The binder covers a partly helical surface of a winged helix-turn-helix domain from Bacteroidota, where nonpolar side chains lie among charged ones. The starting design is a helical minibinder of 86 residues. Every structure here is computed, and each verdict on binding comes from a prediction rather than a measurement.

Target sequence: MENKKRYYLALSKNSGRLNELDLGEILGFEDNETMQIITQLLSEHKIEYYEKGRCNYIIMKGFRGKNRKVYLY

Starting binder: SEEVEILRGIAKVLLRRIRRAVEQGKVDDIREDLVNVLDSIADSLKTLDEELRSKAREVRDRVEKVSAEEVRRAIKEFVREALARL

Computed backbone of the complex, before any changes:
């Protein structure tokens, strides 16, 4: 639970700069823990898959406006 | 705080990557990528170190204007300073 909140915060600050596994490593997570957290966040509809970015997952909240920072480059 | 440590970690990874890119790559082939990474570094520095953020932007602005050798030197010098302060 706490690690999931830490990862969600990190995703929100990452803005697509680091890959999802590299981001988990910053927090001290092994890759399998990072993927488990991502799976939980997906099931909760807090993030979505985005295959064309450096990070393959993006925050759903805040992507309905025109200020979308997470993208291809 | 947790936010600060996250941003510091992101900045450090990006700094090491851009240094590696200019040491191993052909600068002329990656100038646009270097600009984008320096922007990302500056963004991660926004609440950490405004002086370093300004320096990142100064280096970014030079990337398209100066020789490959000067780009490499400027980025390596900036990365060394930034990693020492973060």

At the outset, the binder's first helix lays Ile6, Ile10, Val13 and Leu14 across a target patch that includes Leu9, Ala10, Leu18, Leu23 and Ile26. Binder Glu2, Glu3 and Arg17 form salt bridges with target Arg6, Lys13 and Asp22, respectively. From the second helix, Asp33 rests against target Tyr73 and Ser40 against target Arg17.

The first mutant, E32V/N36D, alters the second helix, where Glu32 has no steady target contact and Asn36 grazes target Arg54. The modelled interaction is essentially unchanged. Asp36 forms a salt bridge with Arg54, while Val32 finds no partner. An exposed ion pair may gain little over contact with water. The starting sequence remains the working design.

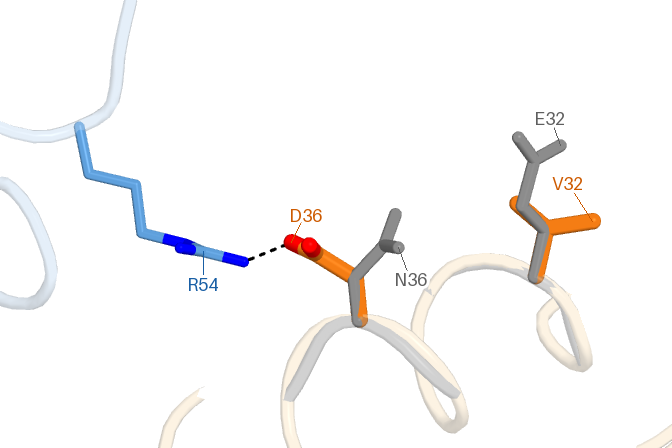
E32V/N36D near target Arg54, with the old binder laid onto the new pose, old side chains in gray, new ones in orange and target residues in blue. Dashes in these pictures mark polar contacts in a single prediction; a bond that most other predictions lack is treated as absent in the text.

E32L changes the same unengaged glutamate alone. The calculation has no clear preference, and the edit is dropped. A salt bridge appears between binder Asp43 and target Arg17, but Leu32 makes no lasting contact, which may explain the indifference.

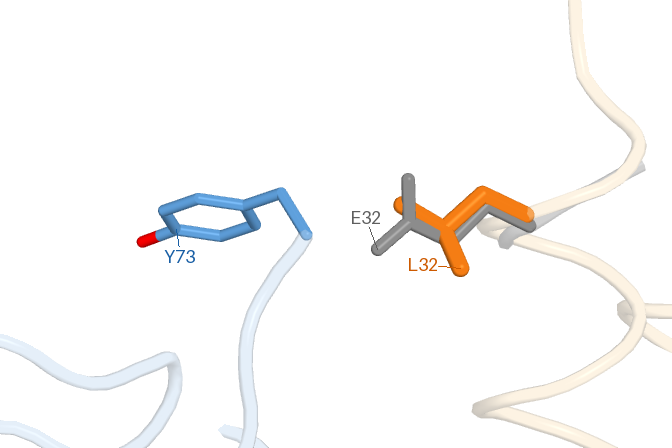
E32L, with target Tyr73.

I6V/V13I edits two first-helix residues: Ile6, which sits against target Leu9 and Ala10, and Val13, against target Leu18 and Ile26. This mutant is less likely to bind, by the model. Ile13 keeps both partners, but Val6 loses Leu9, as does binder Glu2. The shorter reach at position 6 is a plausible cause, though neither edit is tested alone.

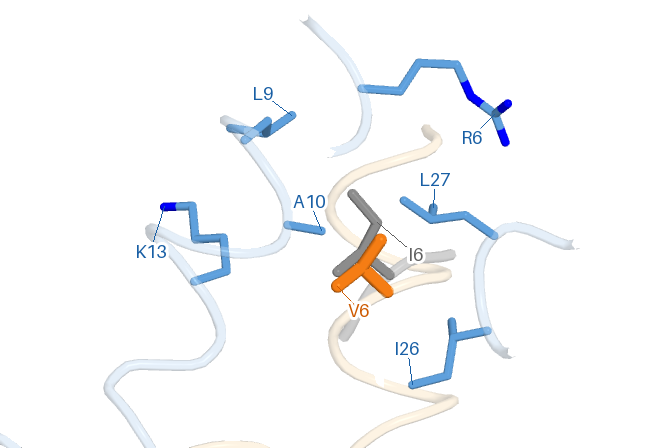
I6V among target Arg6, Leu9, Ala10, Lys13, Ile26 and Leu27.

In L7D/G9M, the outgoing Leu7 brushes target Lys13 and Arg17, and Gly9 scarcely reaches target Ile26. The predicted effect is neutral, so neither edit is kept. Met9 lies against Ile26 and Asp7 pairs with Lys13, while binder Glu3 loses that lysine. Among other small rearrangements, one salt bridge seems simply to replace another.

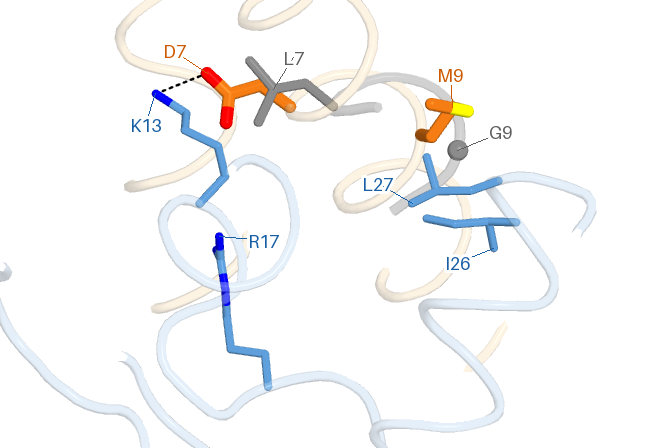
L7D/G9M, with target Lys13, Arg17, Ile26 and Leu27.

I6L swaps the isoleucine touching target Leu9 and Ala10 for its isomer. The edit is strongly disfavored by the calculation. No reliable binding arrangement emerges, so there are no new contacts to interpret. Since the two side chains have the same size, this site probably depends on isoleucine's particular shape.

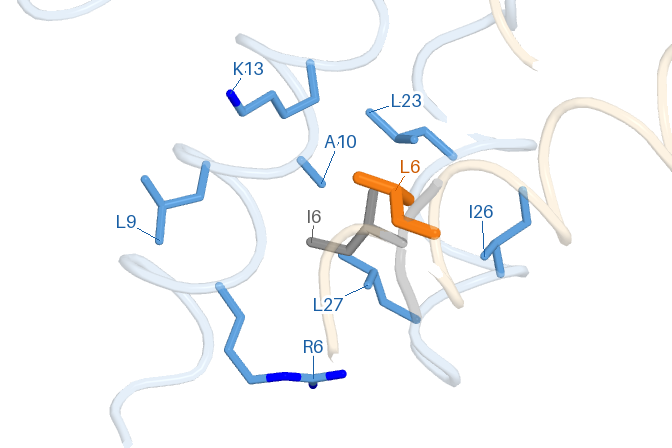
I6L, with target residues including Leu9, Ala10, Lys13 and Leu27.

I10M/E69D replaces Ile10, nestled among target Asn14, Arg17, Leu18 and Leu23, and Glu69, a fourth-helix residue with no steady target contact. The modelled interaction gets weaker. Met10 picks up target Lys13 but loses Leu23, and binder Leu14 parts from target Arg17. Asp69 remains unengaged. A poorer fit of the flexible methionine is the likelier cause, although the pair does not isolate it.

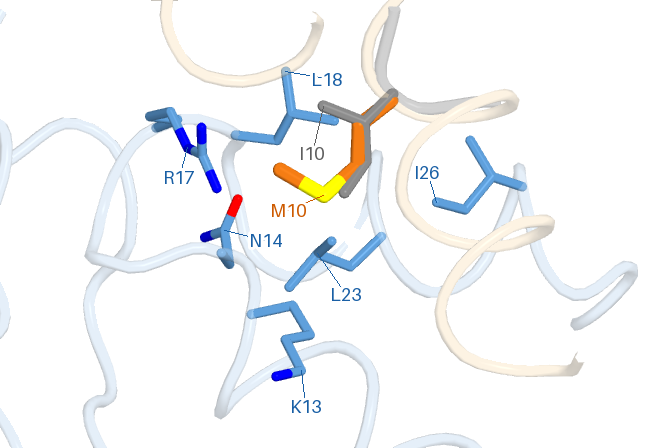
I10M among target Lys13, Asn14, Arg17, Leu18, Leu23 and Ile26.

N36E returns to the binder asparagine that lightly touches target Arg54. By the model, binding is about as likely as before, and the working design stays as it is. Glu36 forms a salt bridge with Arg54, as aspartate did, suggesting that an ion pair from this position adds little.

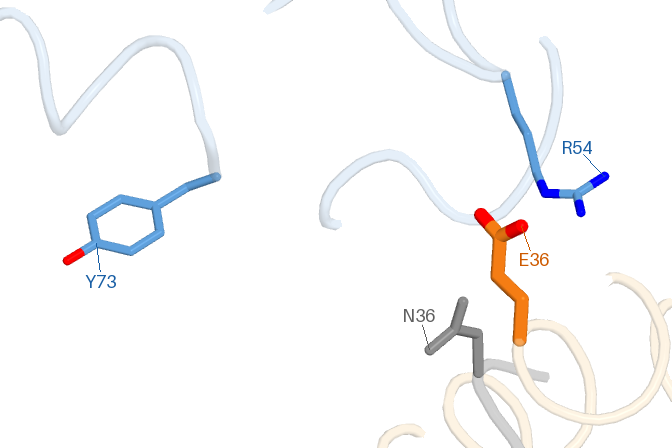
N36E, with target Arg54 and Tyr73.

I30V/K76L changes residues in the second and fourth helices, neither in steady contact with the target. The predicted effect is positive, and both edits enter the working design. Neither new side chain engages the target, but binder Asp39 now pairs with target Lys69, and binder Asp43 meets target Tyr71. The helices may settle differently, though the contacts do not reveal how or which edit matters.

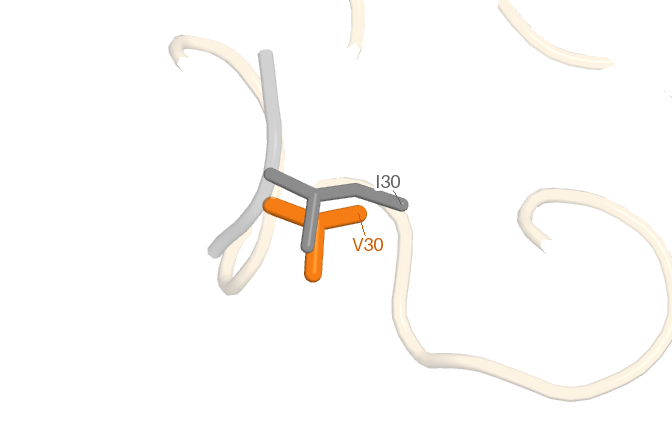
I30V, with no target residue close enough to be drawn.

G9I adds a branched side chain where glycine only skims target Ile26. The calculation disfavors it. Ile9 does reach Ile26, but binder Val13 loses that residue, and binder Ile10 loses target Leu18 and Leu23. Methionine was tolerated here alongside L7D, so the trouble may be rigid bulk close to the backbone, propping the helix away from the target.

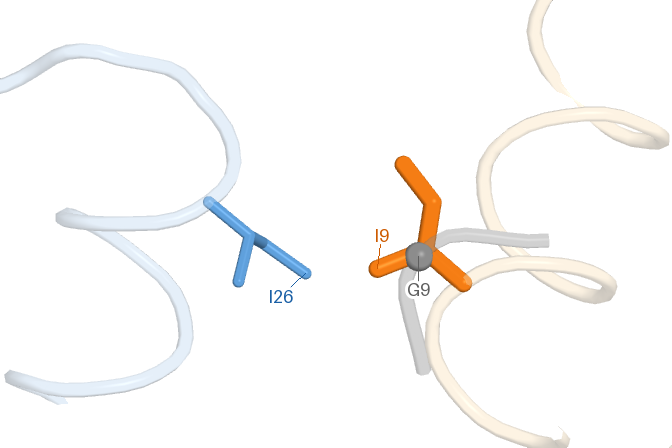
G9I beside target Ile26.

R17E reverses the charge of binder Arg17, which began paired with target Asp22 but lies against target Arg54 in the working design. The modelled interaction gets stronger, and the edit is carried forward. Glu17 forms a salt bridge with Arg54. Turning repulsion into attraction probably outweighs the losses elsewhere, which include binder Ile10's contact with target Asn14 and binder Asp39's bridge to target Lys69.

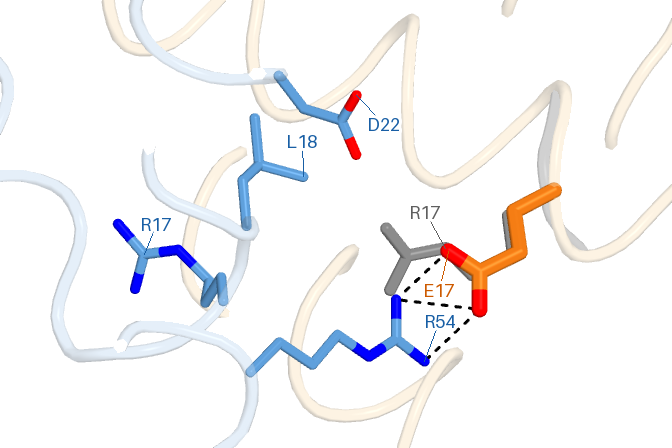
R17E, with target Arg17, Leu18, Asp22 and Arg54.

E17A trims away the glutamate now paired with target Arg54. The predicted effect is negative, so Glu17 stays. Ala17 has no stable contact with the target, which suggests that the salt bridge has value beyond removing the repulsive arginine.

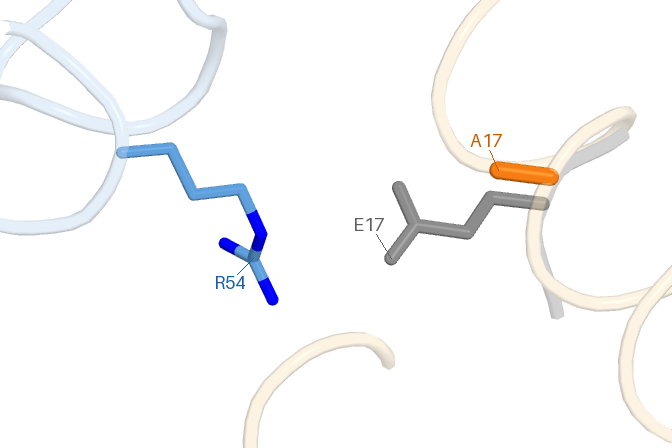
E17A, with target Arg54.

S44D places an acid on the second helix, where Ser44 just reaches target Arg17. This mutant is favored by the calculation and becomes the working design. Asp44 forms a salt bridge with that arginine, which no longer packs against binder Ile10 or Ser40. Binder Ile6, Ile10 and Ile18 gain contacts with target Lys13, Asn14 and Leu72, respectively. The charge pair probably drives the gain, perhaps helped by this repacking.

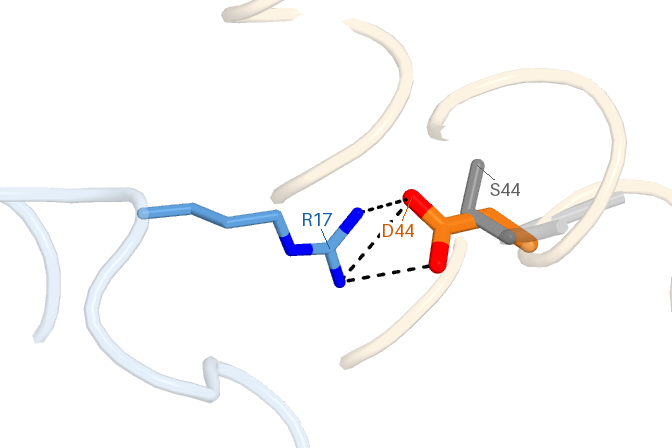
S44D beside target Arg17, with the old binder laid onto the new pose.

I10T puts a smaller, polar residue where Ile10 contacts target Asn14, Leu18 and Leu23. By the model, the mutant is far less likely to bind. It cannot be placed on the target with confidence. Threonine keeps the branching but presumably offers too little nonpolar surface to the two leucines.

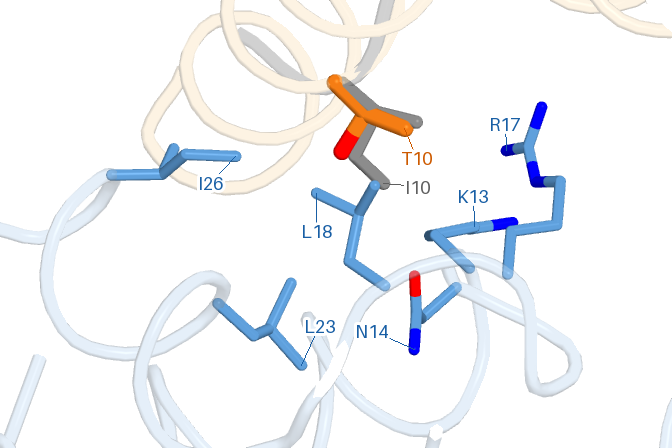
I10T laid onto the earlier design's pose, with target residues including Asn14, Leu18 and Leu23.

E2Q/L14A neutralizes Glu2, which pairs with target Arg6 and touches target Leu9, and shortens Leu14, which leans on target Arg17. The modelled interaction gets much weaker. The resulting pose is too uncertain to read. Loss of the salt bridge, of the leucine's packing or of both could be responsible.

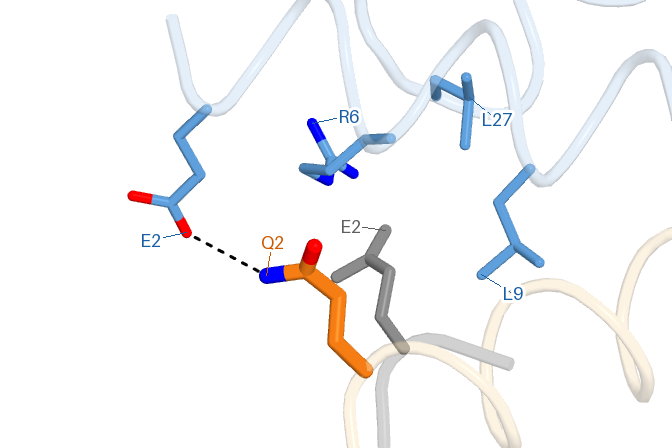
Binder edit E2Q, with the target's Glu2, Arg6, Leu9 and Leu27.

L7E/V37Q makes two positions polar: Leu7, now against target Lys13, and second-helix Val37, against target Val70 and Leu72. The pair is disfavored by the calculation. Glu7 adds a salt bridge to Lys13, Gln37 moves to target Tyr73, and the pose shifts. Binder Ser40 and Asp43 gain hydrogen bonds, but binder Ile18 and Asp33 lose Leu72. The new polar contacts may not repay the lost packing, though neither edit can be blamed alone.

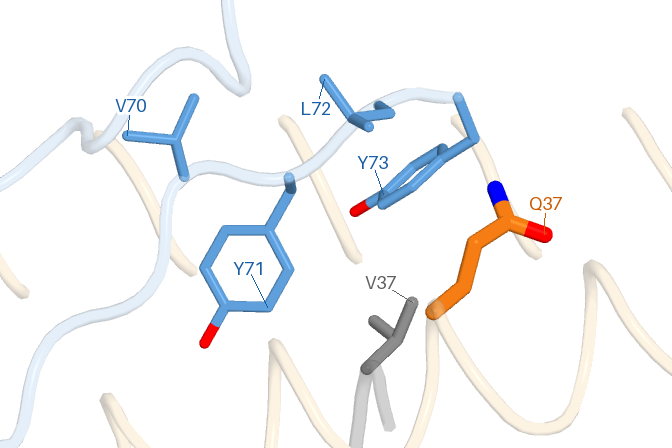
V37Q, with target Val70, Tyr71, Leu72 and Tyr73.

L14P introduces proline into the first helix, where leucine touches target Arg17. The predicted effect is strongly negative. Pro14 still touches that arginine, but binder Glu2 shifts from target Leu9 to Met1, and binder Glu3 from target Lys13 to Leu9. Proline cannot donate a backbone hydrogen bond, so it likely distorts the helix that carries these contacts.

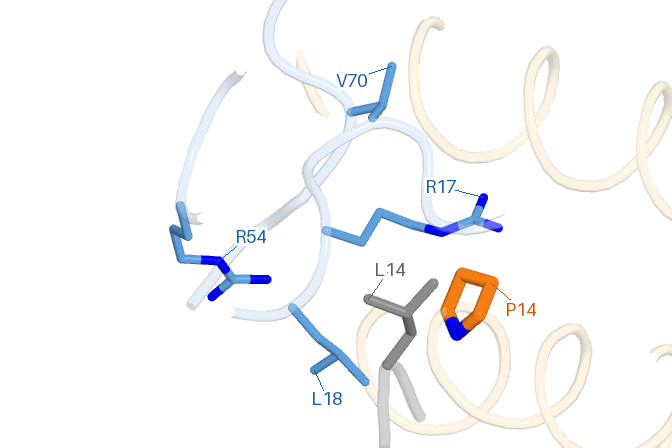
L14P, with target Arg17, Leu18, Arg54 and Val70.

The best design overall carries I30V/K76L, R17E and S44D. It has a confidently predicted interface and is far more likely to bind than the start, by the model.

Final binder: SEEVEILRGIAKVLLREIRRAVEQGKVDDVREDLVNVLDSIADDLKTLDEELRSKAREVRDRVEKVSAEEVRRAILEFVREALARL

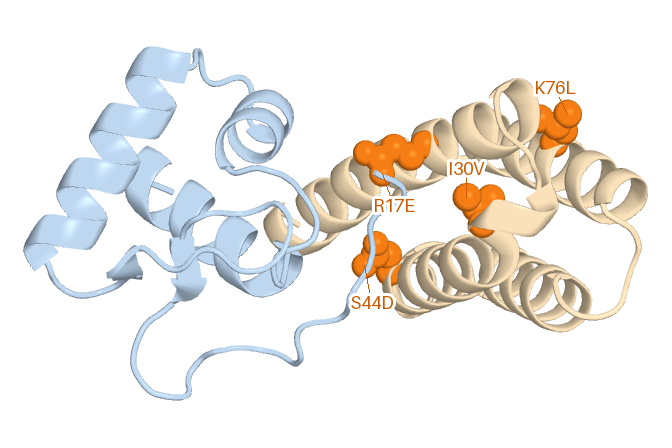
The final complex, with the target in pale blue, the binder in pale orange and side chains that differ from the start as orange spheres.

The predictions favor an unbroken first helix with a closely fitted nonpolar face. Its central residues are Ile6, against target Leu9, Ala10, Lys13 and Leu27, and Ile10, against target Asn14, Leu18 and Leu23. Binder Val13 and Leu14 extend this face, while Val37 covers the target's loop residues Val70 and Leu72, with help from binder Ile18. Val30 and Leu76 are favored as a pair, for reasons that remain unclear.

Around that face, the model prefers acids opposite particular basic residues. The clearest cases are Glu17 facing target Arg54 and Asp44 facing target Arg17. Binder Glu2, Glu3 and Asp39 also pair with target Arg6, Lys13 and Arg68, respectively, though none is tested alone. A salt bridge is no guarantee, since those from position 36 bring no predicted gain. The predictions argue against reshaping either central isoleucine, branched bulk at position 9, proline at 14, a positive charge facing target Arg54, and combined edits that strip nonpolar packing from position 14 or 37.